# Mutations in a minibinder against a DUF1801 domain-containing protein

The target is a DUF1801 domain-containing protein from *Leptospira ognonensis*.

Target sequence: MHKQTKMDLQNPMVAEVYFNYPVAIREKLLQLRALVLLVARQTEGVGRIEEGLRWGEPSFLTTESKSGSTIRVHTVKNHPNQYAMYFNCKTDLINRFHQKYPTKLKFSGNRAILFELDEEIPLEIVKECITEALTYNLKKSKK

Starting binder sequence: SEFKKALYELLEYLEERMPDTPEDIREDVKEFLKKKGFEKYLSERMLKRIVSAGVEAREKGRQYFLDFIKNLQ

Predicted starting complex, target first:
């Protein structure tokens, strides 16, 4: 039984963007979405996630709490079998992740974690990265 | 005009960098136009207009920035 998750999307413009991805990409991006929402629900201080579009890409914002930095999910230009989680390039998030997971994650520049369609998402590692992004402004006071 | 041509190039630059906040957009706009030699043509009023168009493009699509360029002057 194949199950679609479109009923969870309250913003019709975001839902349309997910619908227009190739099916295999869409399923993986929806898995990333579920992880972001799960981490937000489980992490004190994050609160409600606003889902919208930034530069046409599904985005997760902590507009209510202001606890974190924006996360985006999307495809990778010229790489039809890749997808990615994008972070604000003015943060040090990708540098932190690269130091922690130099061989377990793939990166693009200072802005993205890359994923391959034919590989499993390393769920626990990605959840930690999402947590760092969603609490980015909370943890800055400790360093 | 050369400035309008630079603004079309700026849109592509912003789409590549994908700045998050209005302040990030402002910084990217200033950096790009400084590199292209147009920093001295940026009054605070013009900069605010460019950034506002960038915010609209970020939220609603690139056509809002294209319309801004077409309606200049």
């Amino acid at each position: 039984m194949h199950k679609q998750t479109k009923m969870d999307l309250q913003n019709p413009m975001v839902a349309e963007v997910y619908f227009n991805y190739p099916v295999a990409i869409r399923e993986k991006l929806l898995q990333l979405r579920a992880l972001v929402l799960l981490v937000a629900r489980q992490t004190e201080g994050v609160g409600r996630i606003e889902e919208g579009l930034r530069w046409g890409e599904p985005s997760f914002l902590t507009t209510e709490s202001k606890s974190g930095s924006t996360i985006r999910v999307h495809t990778v230009k010229n790489h039809p079998n890749q997808y990615a989680m994008y972070f604000n390039c003015k943060t040090d998030l990708i540098n932190r992740f690269h130091q922690k997971y130099p061989t377990k994650l793939k990166f693009s520049g200072n802005r993205a974690i890359l994923f391959e369609l034919d590989e499993e998402i390393p769920l626990e590692i990605v959840k930690e990265c999402i947590t760092e992004a969603l609490t980015y402004n909370l943890k800055k006071s400790k360093k | 005009s050369e400035f309008k041509k630079a603004l079309y190039e700026l849109l592509e630059y912003l789409e590549e960098r994908m700045p998050d906040t209005p302040e990030d957009i402002r910084e990217d706009v200033k950096e790009f136009l400084k590199k292209k030699g147009f920093e001295k043509y940026l009054s605070e009023r013009m900069l605010k207009r460019i950034v506002s168009a960038g915010v609209e493009a970020r939220e609603k699509g690139r056509q809002y920035f294209l319309d801004f360029i077409k309606n200049l002057q």

All structures and binding effects are computed rather than measured, and may be mistaken.

## Binder helices and the loop after helix 1

The mutant E16L+E27F underperforms the starting design in silico. Binder E16, in helix 1, makes a backbone hydrogen bond with target R111, and E27, in helix 2, forms a salt bridge with target K90. The mutant cannot be placed reliably. Removing two acids near basic residues may explain this, but their effects cannot be separated.

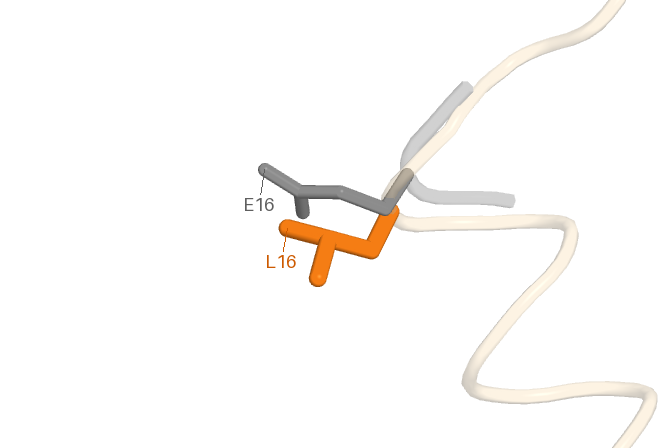
E16L, with the old side chain gray and the new one orange; target residues, blue in other close-ups, are too distant to appear. Here and below, any dashes link polar atoms that lie close in one sampled model; a bond that most other predictions lack is treated as absent in the text.

Predicted binding is weaker with P19V than with the starting design. The binder's loop proline rests against target W55 and shares a backbone hydrogen bond with it. Valine leaves the binding mode uncertain, suggesting that proline's rigid ring helps shape the loop.

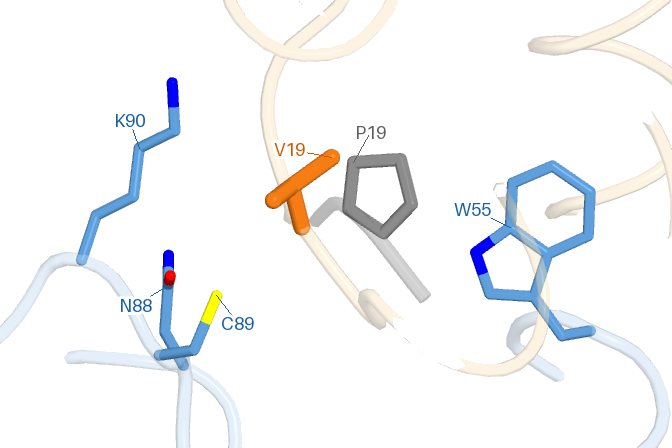
P19V with target W55, N88, C89 and K90.

E16D+E59Y comes out behind the starting design in the prediction. Aspartate shortens the binder residue near target R111, while tyrosine removes the helix 3 charge that pairs with target R54. No dependable complex emerges, and either mutation could be responsible.

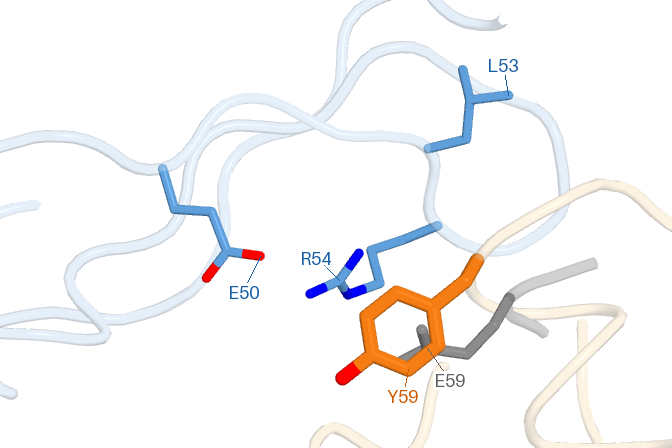
E59Y with target E50, L53 and R54.

L14I performs about as well as the starting design in silico. Both leucine and isoleucine contact target W55 from helix 1, so rebranching a hydrophobic side chain of the same size seems to matter little. L14 is retained.

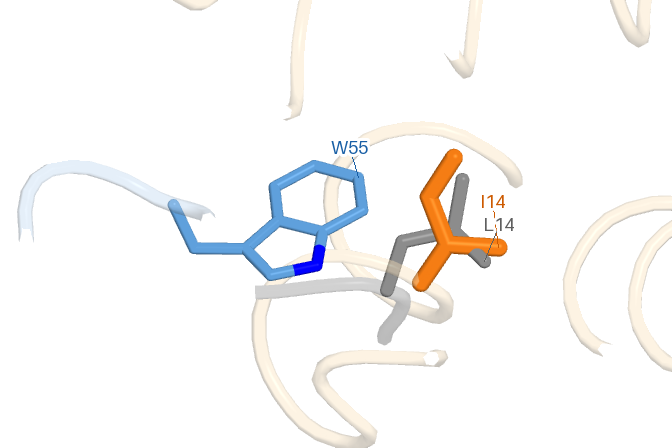
L14I beside target W55.

With E16I, predicted binding is weaker than at the start. The mutant has no well-defined placement, so the fate of the hydrogen bond to target R111 is unknown. Lost charge or isoleucine's lower helix propensity could contribute.

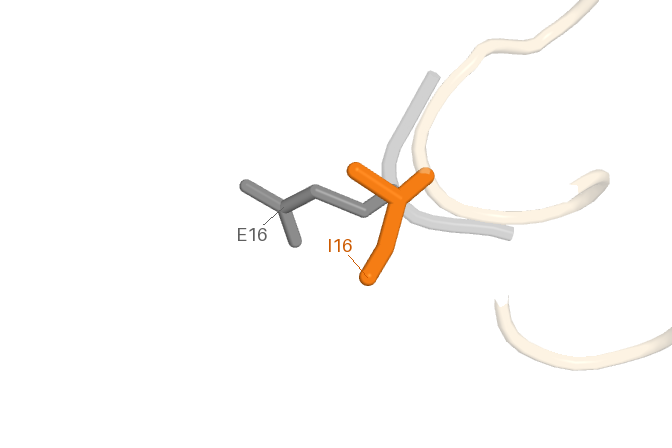
E16I, with no target residue near enough to be drawn.

## Around target N88, C89 and K90

R17W comes out roughly level with the starting design in the prediction. It removes a helix 1 positive charge near target K90 and R111, and the tryptophan meets target C89. Binder M18 gains a backbone hydrogen bond with target R72, while binder D24 loses one with K90. These changes may cancel, and R17 stays.

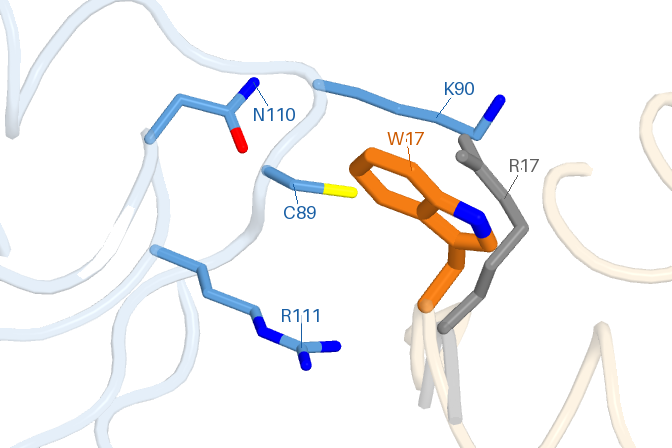
R17W with target C89, K90, N110 and R111.

D20E leaves predicted binding essentially unchanged and is not adopted. The longer loop acid still touches target N88 but no longer hydrogen-bonds to it. Target K90 also loses its backbone hydrogen bond with binder D24 and its salt bridge with binder D28. The contacts do not explain why these losses cost so little.

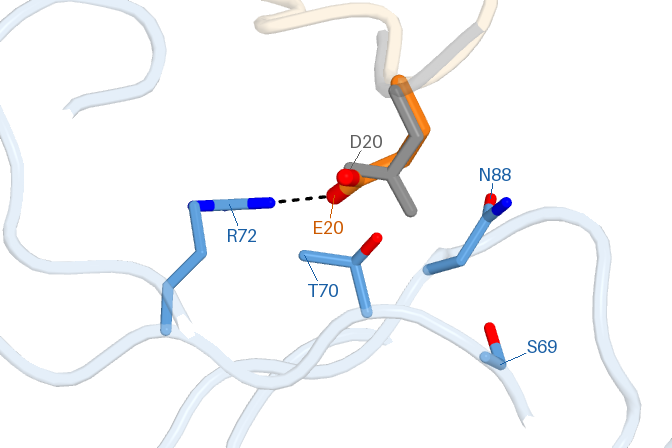
D20E with target S69, T70, R72 and N88.

In silico, D24S underperforms the running best, still the starting design. From helix 2, binder D24 hydrogen-bonds to target N88 and lies against target K90, forming a salt bridge and a backbone hydrogen bond. The serine mutant has no reliable docking, perhaps because a short, neutral side chain cannot serve both partners.

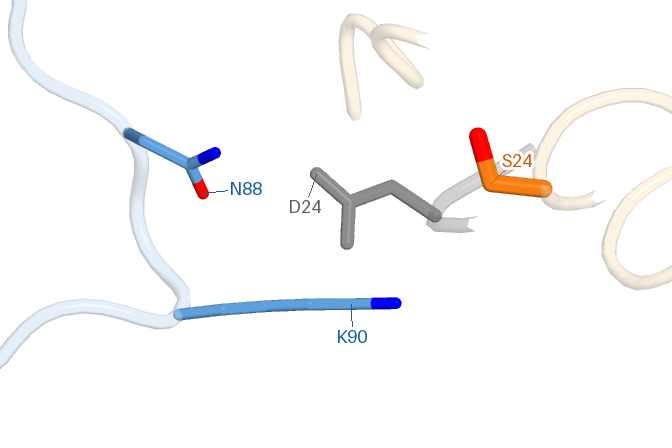
D24S with target N88 and K90.

## Around target R54 and W55

L14F+E59D far outperforms the starting design in silico and becomes the running best. Binder F14 keeps the contact with target W55, and D59 keeps the salt bridge with target R54. Binder D20 gains its own bridge to R54, while binder E15 largely withdraws from W55. A broader aromatic surface may suit the tryptophan, and a shorter acid may let R54 pair with both aspartates, but neither mutation is tested alone.

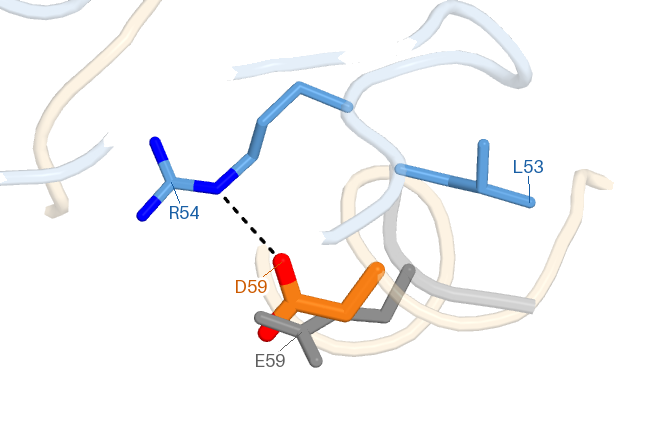
E59D with target L53 and R54.

Added to this running best, R58M weakens predicted binding. Methionine removes a helix 3 positive charge near target R54 while preserving contact with R54 and W55, including the main-chain hydrogen bond to W55. However, binder D20 loses its salt bridge to R54 and a hydrogen bond to target T70, which may outweigh any relief of repulsion.

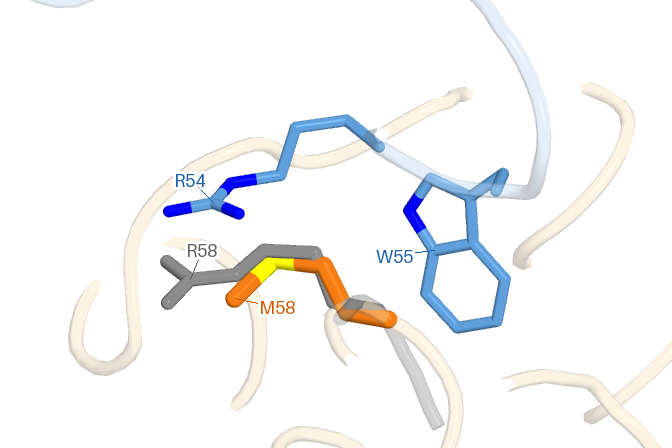
R58M with target R54 and W55.

R58N+D59S falls far behind the running best in the prediction. It shortens the binder side chain lying along target R54 and W55 and removes an acid paired with R54. The resulting complex is uncertain, and lost packing, lost charge or both could account for the drop.

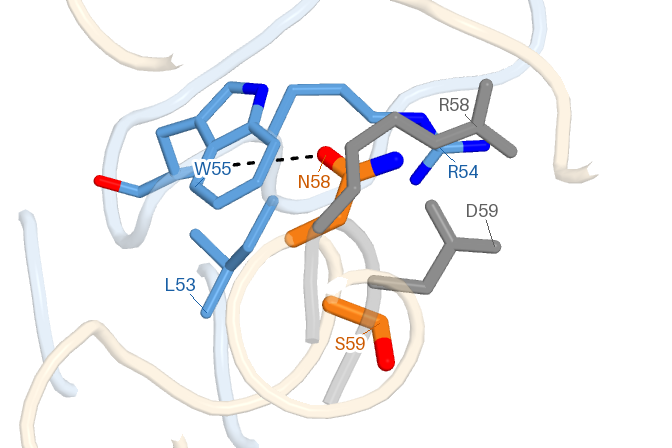
R58N+D59S with target L53, R54 and W55.

F14A underperforms the running best in silico. Alanine still reaches target W55 from helix 1, but a methyl group offers much less surface than a phenyl ring. The extent of this hydrophobic contact therefore appears to matter.

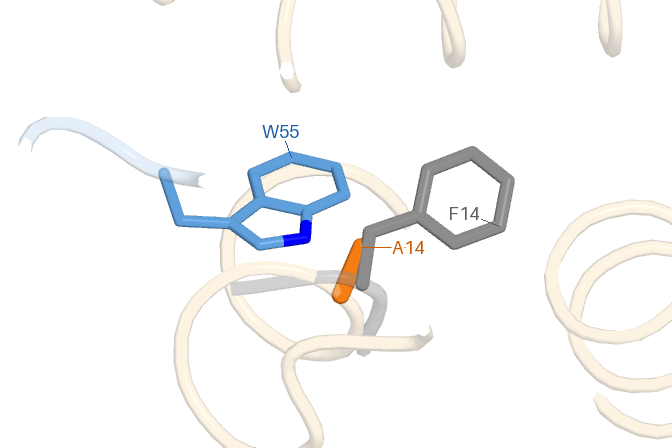
F14A beside target W55.

Predicted binding is far weaker for D20L than for the running best. Binder D20 forms a salt bridge and a backbone hydrogen bond with target R54, hydrogen-bonds to target T70, and sits against T70 and N88. With leucine, the binder finds no convincing position, probably because a nonpolar side chain cannot satisfy this polar site.

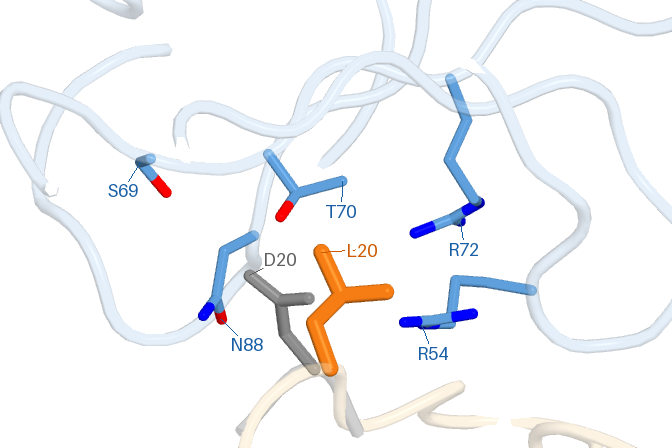
D20L with target R54, S69, T70, R72 and N88.

The prediction puts E15N behind the running best. Binder E15 only grazes target W55, and asparagine makes no consistent target contact, so the contacts explain little. Asparagine's poorer fit in a helix is one possible cause.

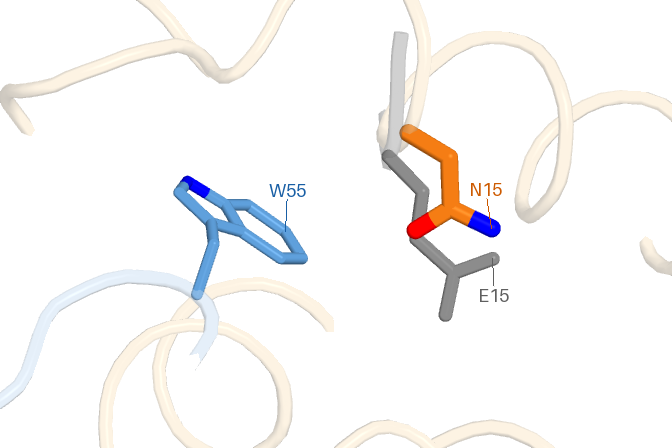
E15N beside target W55.

E27P+A57D underperforms the running best by a wide margin in silico. Binder E27 pairs with target K90, and A57, in helix 3, nestles against target W55. The mutant's placement is unresolved. Proline could distort helix 2 as well as remove the salt bridge, and aspartate brings charge to a hydrophobic contact, but their shares are unknown.

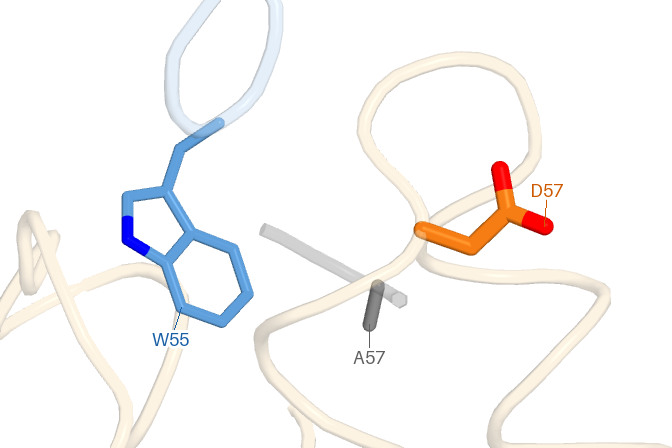
A57D beside target W55, with the mutant overlaid on the earlier design's pose.

## Around target W55, E57 and R72

M18K comes out ahead in the prediction and joins L14F+E59D in the running best. Like methionine, the loop lysine lies against target W55, E57 and R72, and it adds a salt bridge to E57. Binder D24 loses its backbone hydrogen bond with target K90. Lysine seems to suit this site because its long hydrocarbon stem preserves packing while its tip meets an acid.

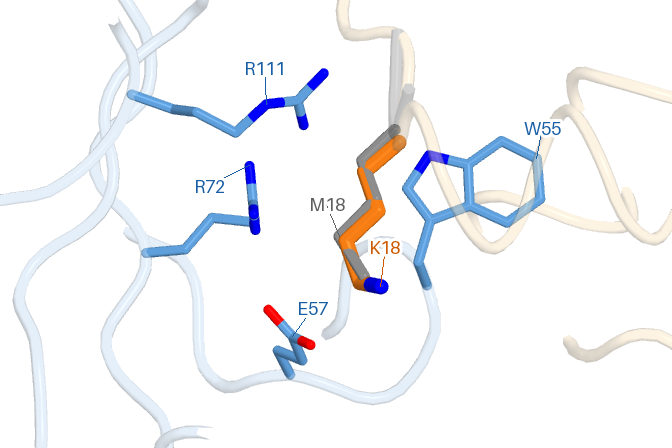
M18K with target W55, E57, R72 and R111.

With K18W+R58D, predicted binding is much weaker than for the running best. Tryptophan adds bulk and removes the charge paired with target E57. Aspartate might attract target R54, but lacks arginine's reach along R54 and W55. No trustworthy arrangement is found, and neither mutation can be singled out.

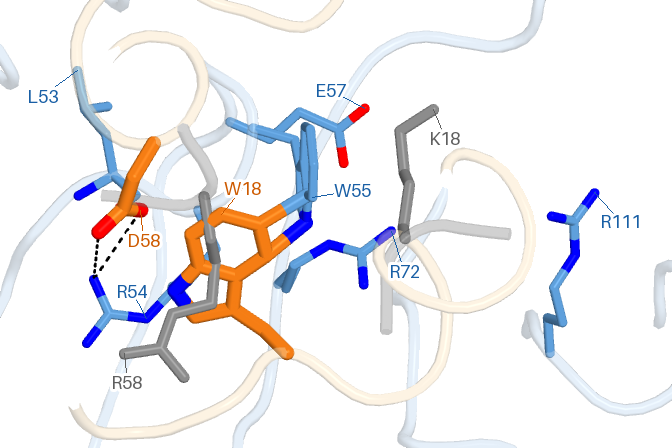
K18W+R58D with target L53, R54, W55, E57, R72 and R111.

## The interface as a whole

The best design overall is L14F+M18K+E59D. Its predicted binding is far stronger than that of the starting design, and its interface is modelled with confidence.

Final binder sequence: SEFKKALYELLEYFEERKPDTPEDIREDVKEFLKKKGFEKYLSERMLKRIVSAGVEARDKGRQYFLDFIKNLQ

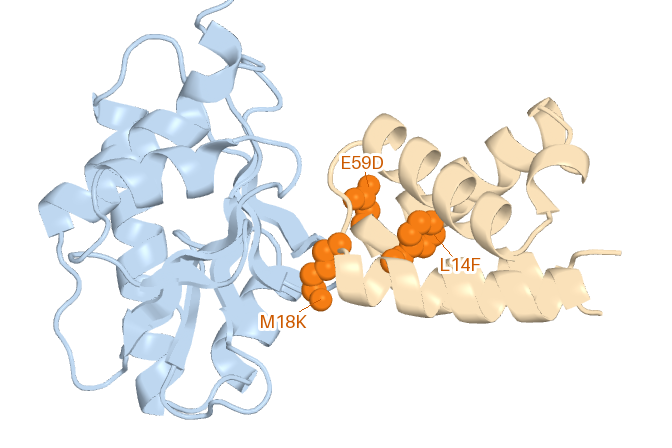
The final complex, with the target pale blue, the binder pale orange and the side chains changed by L14F+M18K+E59D as orange spheres.

The predictions favor a binder that surrounds target W55 with F14, K18, P19, A57 and R58, with backbone hydrogen bonds from P19 and R58. Among the residues tried, they prefer a large aromatic at binder position 14, proline at 19 and, at 18, a long, positively charged side chain that reaches target E57. Arginine is preferred to methionine at 58, despite the like charge nearby.

Around this center, the predictions favor binder acids: D20 and D59 for target R54, D20 and D24 for target N88, and E27 for target K90. They disfavor leucine at binder position 20, serine at 24 and a shrunken side chain at 14. Even the lightly engaged binder E15 and E16 fare better in the prediction than the replacements tried. Removing an apparent charge clash at binder position 17 or 58 brings no predicted gain in these mutants, so such changes are best judged together with their effects on neighboring contacts.